# A nanobody against a PemK-like, MazF-like toxin

The starting design is a 121-residue nanobody that meets its target, a PemK-like, MazF-like toxin of a type II toxin-antitoxin system from Burkholderiales, with both its CDRs and its framework. Structures and changes in binding are all predictions here, and nothing has been measured.

Target sequence: MAAPSKDGRIQPGCTLLIPSGPNGKSHLFVVVMDSRVINGQEHLLLASFSTVKKDLPHDKTCLVKANEHPFVHVESFVSYSQLRSETVEHVLARLDDGVFTVKSAISTTLLARIKAGLTAGRVPRYIKDDWGV

Starting nanobody: QVQLVESGGGLVQAGGSLRLSCAASGFTNIIISMWWYRQAPGKEREWVAAINVSGGTTWYADSVKGRFTISRDNAKNTVYLQMNSLKPEDTAVYYCNVDELVEPLSFEDYWGQGTQVTVSA

This is the structural model for those sequences.
């Protein structure tokens, strides 16, 4: 297995604001763990947050309190079903051209909790297979 | 129609202070966070400070912690960066950046045009 990328913008706990919808809307993603080679290319594992809503069920594996990060303004949860695997090459290119924006890192405590939740059953199958979780 | 206008940059001697301002207008939704970024010549743009919607919680990059203070005046829709104990390595264009919550989970990200800060030895 090749050594993980050492670029400081994509270390575990780093956050990126990524355009992820057709209308230019952006979502915040957390780099969950060291990069890993998958199918001959180095990849990142990215997690996102969703807002807890009063009358809707949600994944309770990892709850995030308001103000644990500037983007968490109300109680939220980690969206394990929406985990993304992206190539390091693509992410770095989008950071270099300003399409992705680096935001503040999450705390080491929150990162540890996110990583612990990877064993939950809501992780997509291809992520489990590729990332050994 | 969102506009961000920075001011307060300039030339200052090492050890000096500057106060940057960014006036925000044209928002129709909540601004969940306001940020200051900087970019020195030949370097990556980096965040230095952030403040939440109420102004009650702040975040700082390690390189500026203890020297810079972010604050906001919600009546004026203005965010400030008080920069004390300035060093030559603080020389950069400083940008105001804000994130508007436009849908659940979705944000619009806005940038000002920047203000130059130059710290002489």
């Amino acid at each position: 297995m090749a050594a993980p990328s050492k670029d400081g913008r994509i270390q575990p706990g780093c956050t990126l604001l990524i355009p992820s919808g057709p209308n230019g809307k952006s979502h915040l993603f957390v780099v969950v763990m060291d990069s890993r080679v998958i199918n001959g290319q180095e990849h990142l594992l990215l997690a996102s947050f969703s807002t807890v809503k009063k009358d809707l069920p949600h994944d309770k594996t990892c709850l995030v309190k308001a103000n644990e990060h500037p983007f968490v303004h109300v109680e939220s949860f980690v969206s394990y079903s929406q985990l993304r695997s992206e190539t390091v090459e693509h992410v770095l290119a989008r950071l270099d051209d300003g399409v992705f924006t680096v935001k503040s890192a999450i705390s080491t405590t929150l990162l540890a909790r996110i990583k612990a939740g990877l064993t939950a059953g809501r992780v997509p199958r291809y992520i489990k297979d590729d990332w050994g979780v | 129609q969102v506009q961000l206008v920075e001011s307060g940059g300039g030339l200052v001697q090492a050890g000096g202070s500057l106060r940057l301002s960014c006036a925000a207008s044209g928002f129709t939704n909540i601004i969940i966070s306001m940020w200051w970024y900087r970019q020195a010549p030949g370097k990556e743009r980096e965040w230095v400070a952030a403040i939440n919607v109420s102004g009650g919680t702040t975040w700082y990059a390690d390189s500026v912690k203890g020297r810079f203070t972010i604050s906001r005046d919600n009546a004026k829709n203005t965010v400030y960066l008080q920069m004390n104990s300035l060093k030559p390595e603080d020389t950069a264009v400083y940008y105001c950046n804000v994130d508007e919550l436009v849908e659940p989970l979705s944000f619009e990200d806005y940038w000002g045009q920047g203000t130059q800060v130059t710290v002489s030895a």

Numbering runs sequentially along each chain, without an antibody scheme. The toxin's Pro70–Phe71 loop rests against CDR1, where the nanobody's Trp35 also reaches toxin Lys103 and Ser104. That lysine is ringed by the binder's Tyr37, Asn97, Asp99 and Asp109. CDR2 covers toxin Asn67, while CDR3 runs along toxin Lys25, Ser26 and His27. Each round mutates the best design so far, the parent, and is compared with it.

## Round 1: S106G+F107L

Computed binding goes down with S106G+F107L in CDR3. The binder's Ser106 lies against toxin Lys25 and hydrogen-bonds to His27, and glycine has no side chain to do either. Leu107 keeps the phenylalanine's backbone pairing with toxin Ser26 and its contact with Phe71. A looser loop is a plausible cost, but the two mutations cannot be separated. The parent stays.

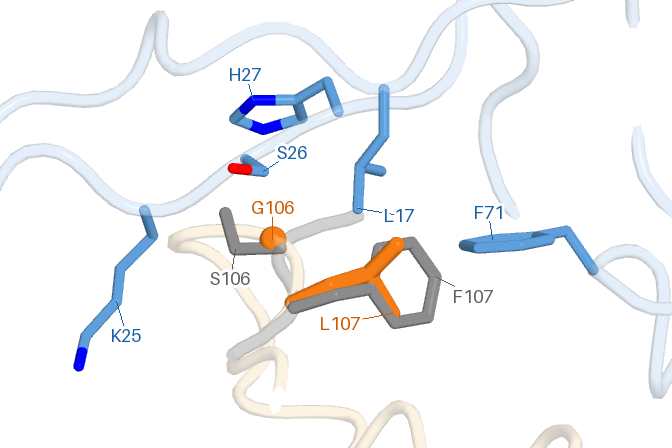
S106G+F107L near toxin Lys25, Ser26, His27 and Phe71, with old side chains gray, new ones orange and target residues blue. The close-ups each come from a single predicted structure, whose polar contacts are dashed; the discussion ignores those that don't recur across predictions.

## Round 2: E108L+D109K

With E108L+D109K, the modelled interface deteriorates. The binder's Leu108 gains contact with toxin Gly24 and Lys25, and Lys109 hydrogen-bonds to Thr101 and the Val99 backbone. However, Asp109's salt bridge to toxin Lys103 is gone, and CDR2 loses some contact with Asn67. Bringing a positive charge near Lys103 may contribute. Neither mutation is kept.

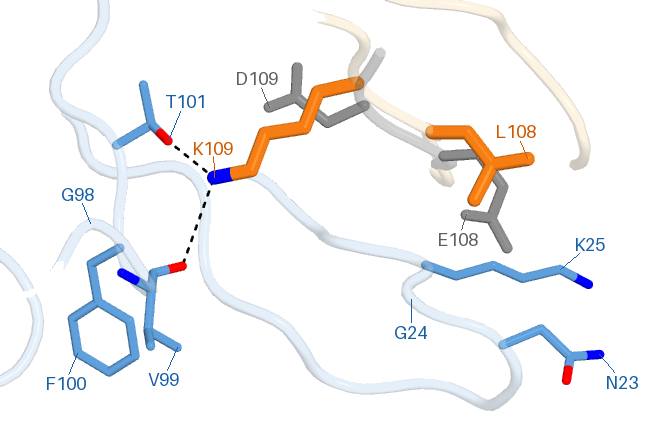
E108L+D109K beside toxin Gly24, Lys25, Val99 and Thr101.

## Round 3: P104G+E108R

P104G+E108R improves the modelled interface. The binder's Pro104 only grazes toxin Lys53, whereas Gly104 makes a backbone hydrogen bond to His73, perhaps because the loop is freed from proline's ring. Arg108 hydrogen-bonds to the backbone of toxin Asn23, a residue the glutamate hardly reaches. Binder Phe107 also gains contact with His73, although the Asp109 salt bridge drops out. The pair shares the credit and becomes the parent.

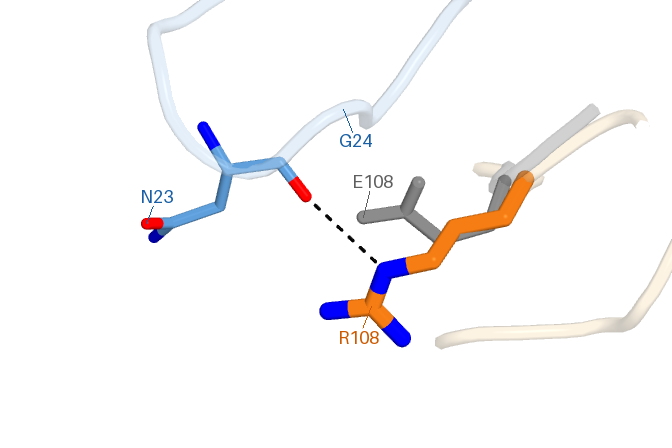
E108R next to toxin Asn23 and Gly24.

## Round 4: N97W+L105T

Computed binding falls sharply for N97W+L105T. In the parent, Asn97 at the base of CDR3 hydrogen-bonds to toxin Lys103, and Leu105 sits against Phe49, Ser50 and Thr51. The variant cannot be placed reliably, so its contacts are unknown. Tryptophan could crowd the lysine, and threonine could be too short to replace leucine. Both are dropped.

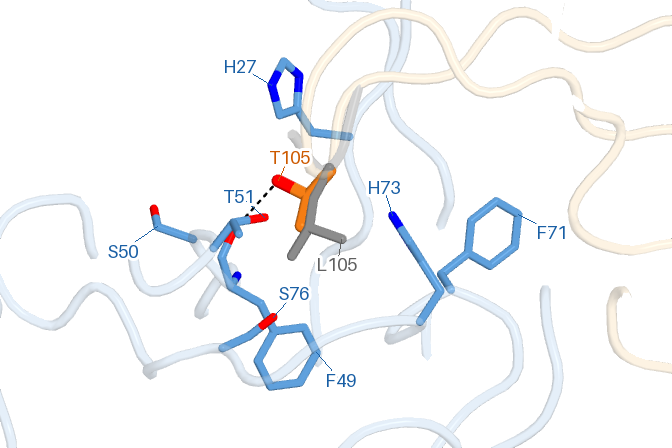
L105T with toxin Phe49, Ser50 and Thr51.

## Round 5: S33A+S106D

S33A+S106D leaves computed binding about where it was. In CDR1, Ala33 keeps the serine's contact with toxin Pro70 and adds Phe71. Asp106 hydrogen-bonds to toxin Ser20 and His27 and lies against Lys25, and salt bridges appear elsewhere. These additions bring no net gain, possibly because exposed polar groups are already well satisfied by water. The parent is retained.

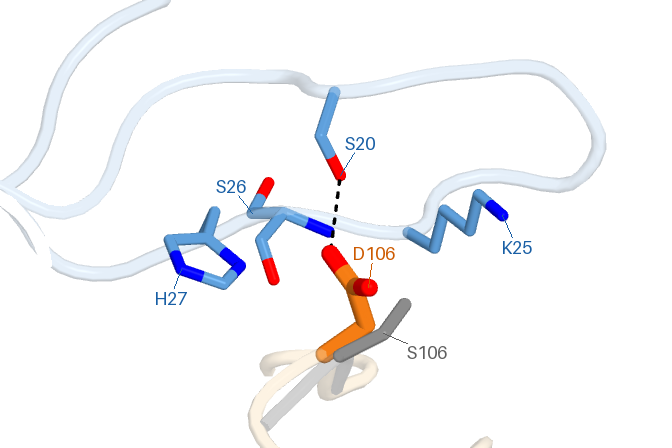
S106D among toxin Ser20, Lys25 and His27.

## Round 6: N97Y+G104L

The modelled interface deteriorates badly under N97Y+G104L. The binder's Tyr97 still hydrogen-bonds to toxin Lys103 and now leans against it. Leu104 touches toxin Thr51 but gives up the glycine's backbone bond to His73. That exchange alone hardly explains so large a drop; crowding at 97 or strain in the loop are possibilities. The pair is discarded.

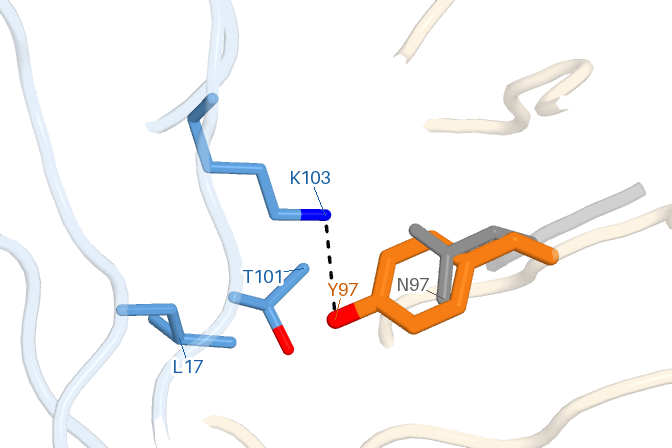
N97Y beside toxin Leu17, Thr101 and Lys103.

## Round 7: S33M+W35Y

S33M+W35Y, both in CDR1, sends computed binding far down. No dependable pose emerges. In the parent, Ser33 touches toxin Pro70, while Trp35 spans Pro70, Phe71, Lys103 and Ser104. Tyrosine's smaller ring may fail to cover that surface, though the methionine could also be responsible. The parent is unchanged.

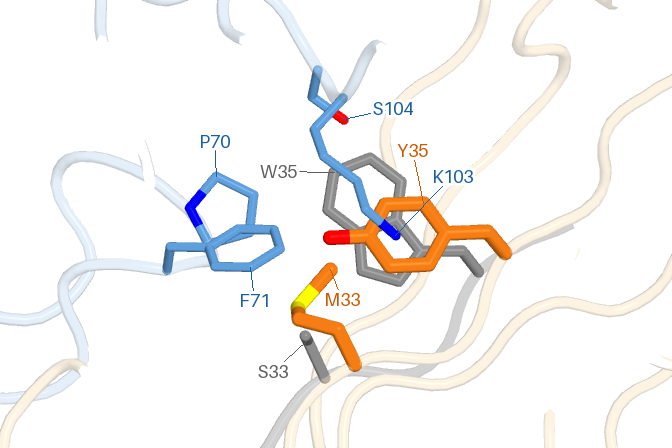
S33M+W35Y facing toxin Pro70, Phe71, Lys103 and Ser104.

## Round 8: R108K

R108K makes no appreciable difference to the modelled interface. The binder's lysine only brushes toxin Asn23 and Gly24, losing the arginine's hydrogen bond, while Asp109 regains its salt bridge to toxin Lys103. Either these offset each other or the bond to Asn23 is worth little. Arg108 stays.

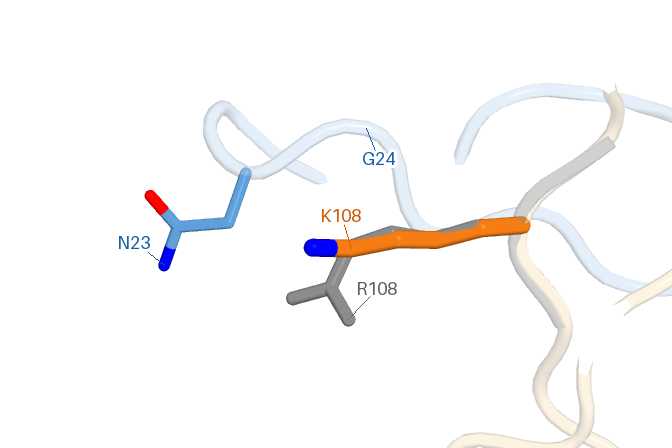
R108K near toxin Asn23 and Gly24.

## Round 9: S33D

With S33D alone, computed binding drops steeply. The complex is too uncertain to read contacts from. The parent's Ser33 faces toxin Pro70, with Phe71 nearby, so a carboxylate there would probably have to shed water against a nonpolar surface with no countercharge. Serine is kept.

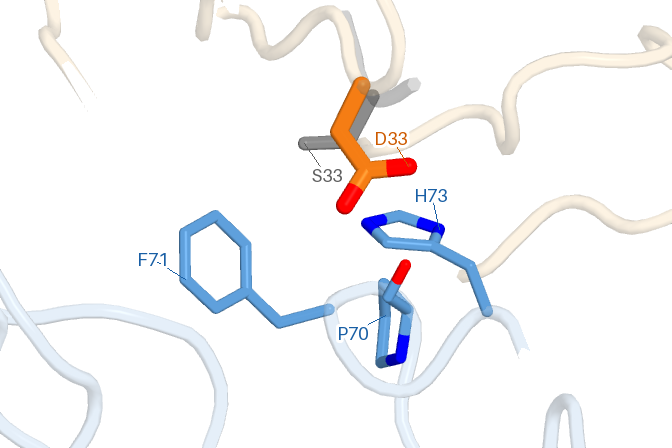
S33D with toxin Pro70, Phe71 and His73.

## Round 10: F107W

The modelled interface deteriorates with F107W. The binder's tryptophan preserves the backbone pairing with toxin Ser26 and the contact with Phe71, but loses His73. Its neighbours Leu105 and Ser106 also lose toxin Thr51 and His27, respectively. The larger ring seems to unsettle this stretch of CDR3, and Phe107 remains.

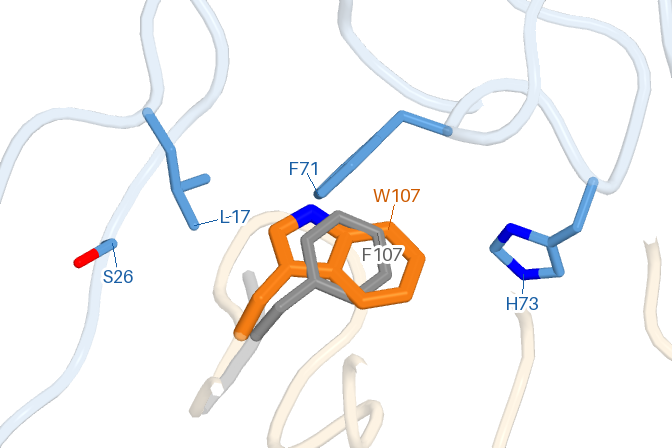
F107W among toxin Leu17, Ser26, Phe71 and His73.

## Round 11: S33L+L101M

For S33L+L101M, computed binding holds roughly level. The binder's Leu33 reaches toxin Phe71 as well as Pro70, and Met101 simply takes over the leucine's contact with His73. Position 33 therefore appears to have room for a larger aliphatic side chain, with no evident reward. Neither mutation goes forward.

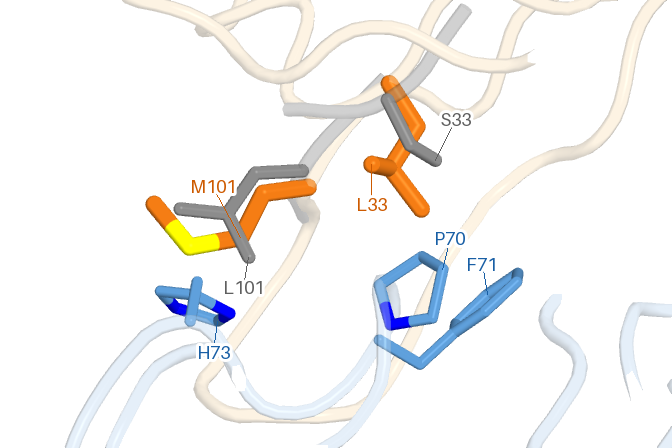
S33L+L101M against toxin Pro70, Phe71 and His73.

## Round 12: G104S+S106A

G104S+S106A leaves the modelled interface essentially unchanged. The binder's Ser104 hydrogen-bonds to toxin Thr51 in place of the glycine's bond to His73, and Ala106 rests against His27 as the serine does. Some neighbouring contacts loosen, while binder Glu103 gains a salt bridge to toxin Lys25. Small residues seem to be accommodated at both positions. The parent stands.

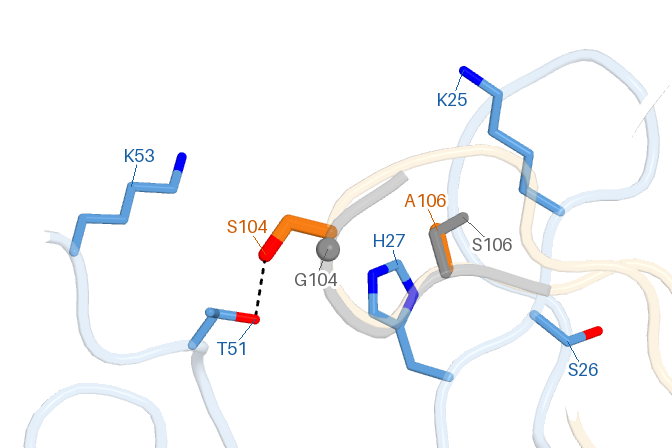
G104S+S106A near toxin Lys25, His27 and Thr51.

## Round 13: S33H

Computed binding goes down heavily with S33H. Yet the binder's histidine keeps the contact with toxin Pro70, hydrogen-bonds to its backbone and touches Phe71, so the contacts do not explain the loss. Since leucine is tolerated, size alone is an unlikely cause; a rigid, polar ring may suit this surface poorly. The mutation is dropped.

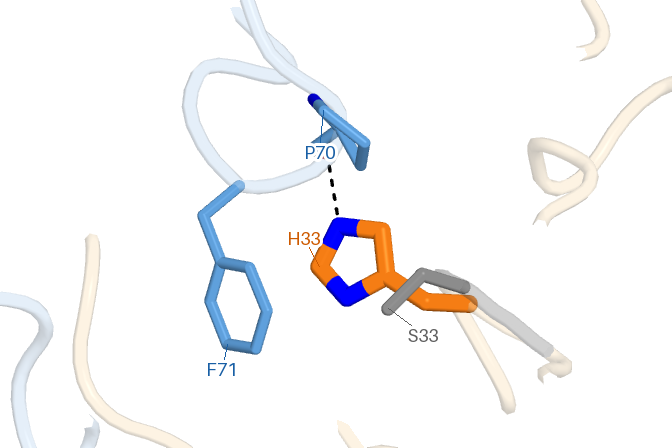
S33H beside toxin Pro70 and Phe71.

## Round 14: L105I+F107D

Under L105I+F107D, the modelled interface deteriorates severely. The binder's Ile105 leaves toxin Phe49, Ser50 and Thr51 for His27. Asp107 retains the backbone pairing with Ser26 but lies against Lys25, abandoning Phe71 and His73. Both hydrophobic anchors of CDR3 are thus displaced together, and the backbone pairing apparently cannot compensate. The parent is retained.

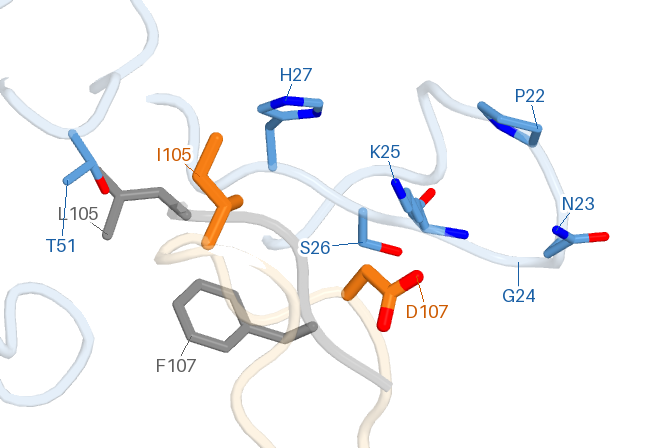
L105I+F107D with toxin Lys25, Ser26, His27 and Thr51.

## Round 15: D99A

D99A raises computed binding. The binder's Asp99 forms a salt bridge with toxin Lys103 but also presses against Phe71. Alanine gives up the bridge and keeps the contact with the ring, while binder Ile32 regains Phe71 and Asp109 pairs with Lys103. The likely reading is that burying a carboxylate beside Phe71 costs more than its bridge returns. This variant becomes the parent.

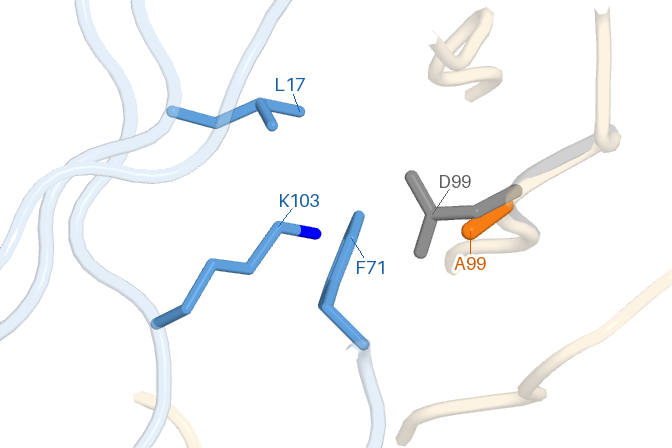
D99A among toxin Leu17, Phe71 and Lys103.

## Round 16: L105M+D109S

The modelled interface improves with L105M+D109S. The binder's Met105 keeps the leucine's contacts with toxin Phe49, Ser50 and Thr51 and extends to Val72, as a longer, flexible side chain can. Ser109 scarcely reaches toxin Leu17 or Lys103, so the aspartate's salt bridge is lost. Better filling at 105 is a reasonable explanation, but neither mutation is tested alone. Both are carried forward.

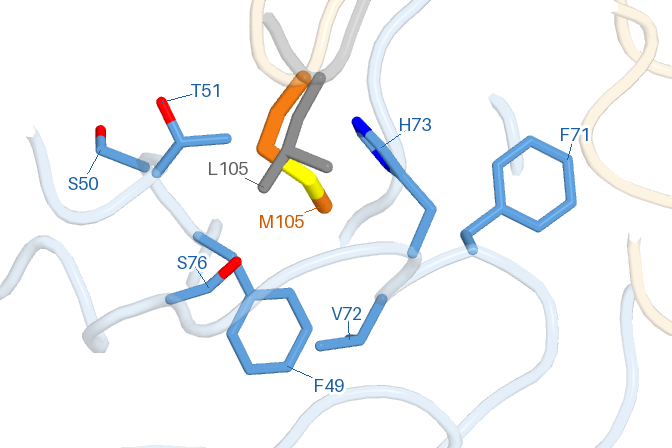
L105M with toxin Phe49, Ser50, Thr51 and Val72.

## Round 17: S33A+W35K

S33A+W35K brings a large fall in computed binding. The variant has no trustworthy placement on the toxin. Because Ala33 is tolerated in round 5, suspicion falls on the binder's Lys35, which removes the indole from toxin Pro70 and Phe71 and would put a positive charge near Lys103. The parent stays.

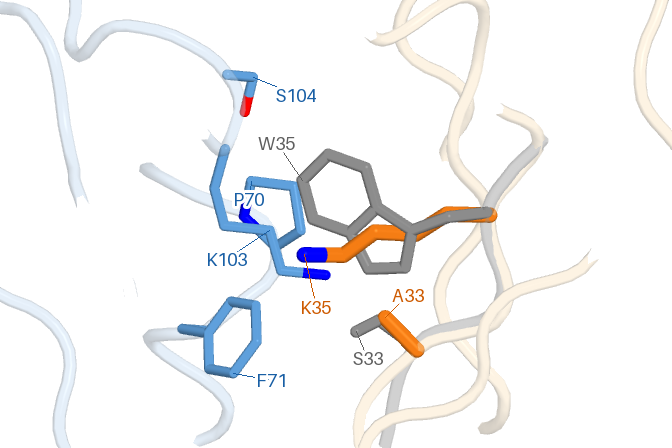
S33A+W35K laid onto the parent's pose, with toxin Pro70, Phe71, Lys103 and Ser104.

## Round 18: W35Q

With W35Q, the modelled interface deteriorates markedly. The binder's glutamine only skims toxin Pro70, Phe71 and Ser104. Nearby, framework Tyr37 loses its contact with toxin Thr101 and its hydrogen bonds to Val102 and Lys103, a loss that a new bond from Ser109 to Lys103 does not offset. Trp35 seems both to supply a broad contact surface and to keep Tyr37 in place, and it is retained.

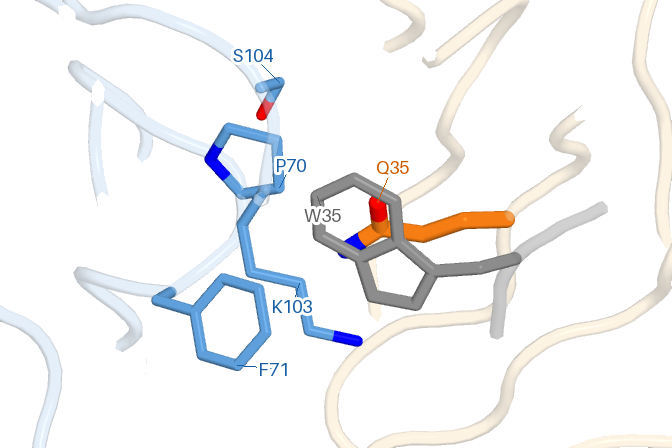
W35Q facing toxin Pro70, Phe71, Lys103 and Ser104.

## What the target wants from a binder

The best design is the one from round 16, carrying D99A+P104G+L105M+E108R+D109S, all in CDR3. Its modelled interface is confidently placed, and its predicted binding is far better than the starting design's.

Final nanobody: QVQLVESGGGLVQAGGSLRLSCAASGFTNIIISMWWYRQAPGKEREWVAAINVSGGTTWYADSVKGRFTISRDNAKNTVYLQMNSLKPEDTAVYYCNVAELVEGMSFRSYWGQGTQVTVSA

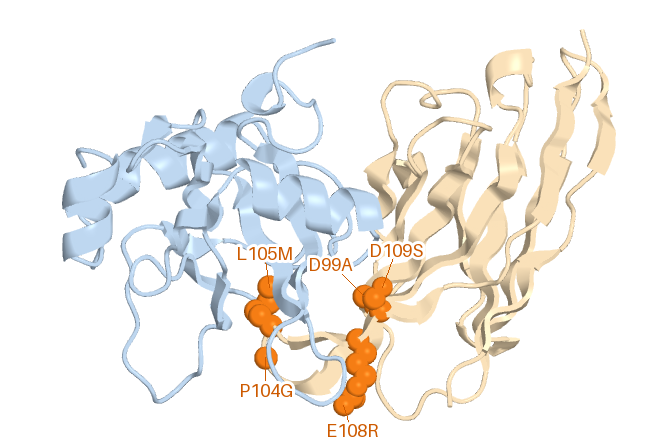
The final complex, with the toxin pale blue, the nanobody pale orange and side chains that differ from the start as orange spheres.

Above all, the predictions favor nonpolar cover for toxin Pro70 and Phe71. On the binder, that means tryptophan at 35, alanine rather than aspartate at 99, and phenylalanine at 107, where the backbone also pairs with toxin Ser26. Position 33 accepts serine and, in paired mutations, alanine or leucine. At 105, leucine or methionine suits the toxin's Phe49–Thr51 strand, with methionine also reaching Val72.

Toxin Lys103 appears well served by neutral hydrogen bonds from binder Tyr37 and Asn97, since the best design has no salt bridge to it. The models accommodate small residues at binder 104 and 106, and either arginine or lysine at 108. The CDR2 contacts around toxin Asn67 are present in the final design, but those residues are never mutated, so their worth is untested.

The predictions argue against replacing the binder's Trp35, placing aspartate or histidine at 33, or enlarging Phe107 to tryptophan. Aromatics at 97, β-branched residues at 105, leucine or aspartate at 107 and lysine at 109 also fare poorly, though only in pairs that leave the blame uncertain. On this surface, a well-fitted nonpolar contact generally looks more valuable than an extra hydrogen bond or salt bridge.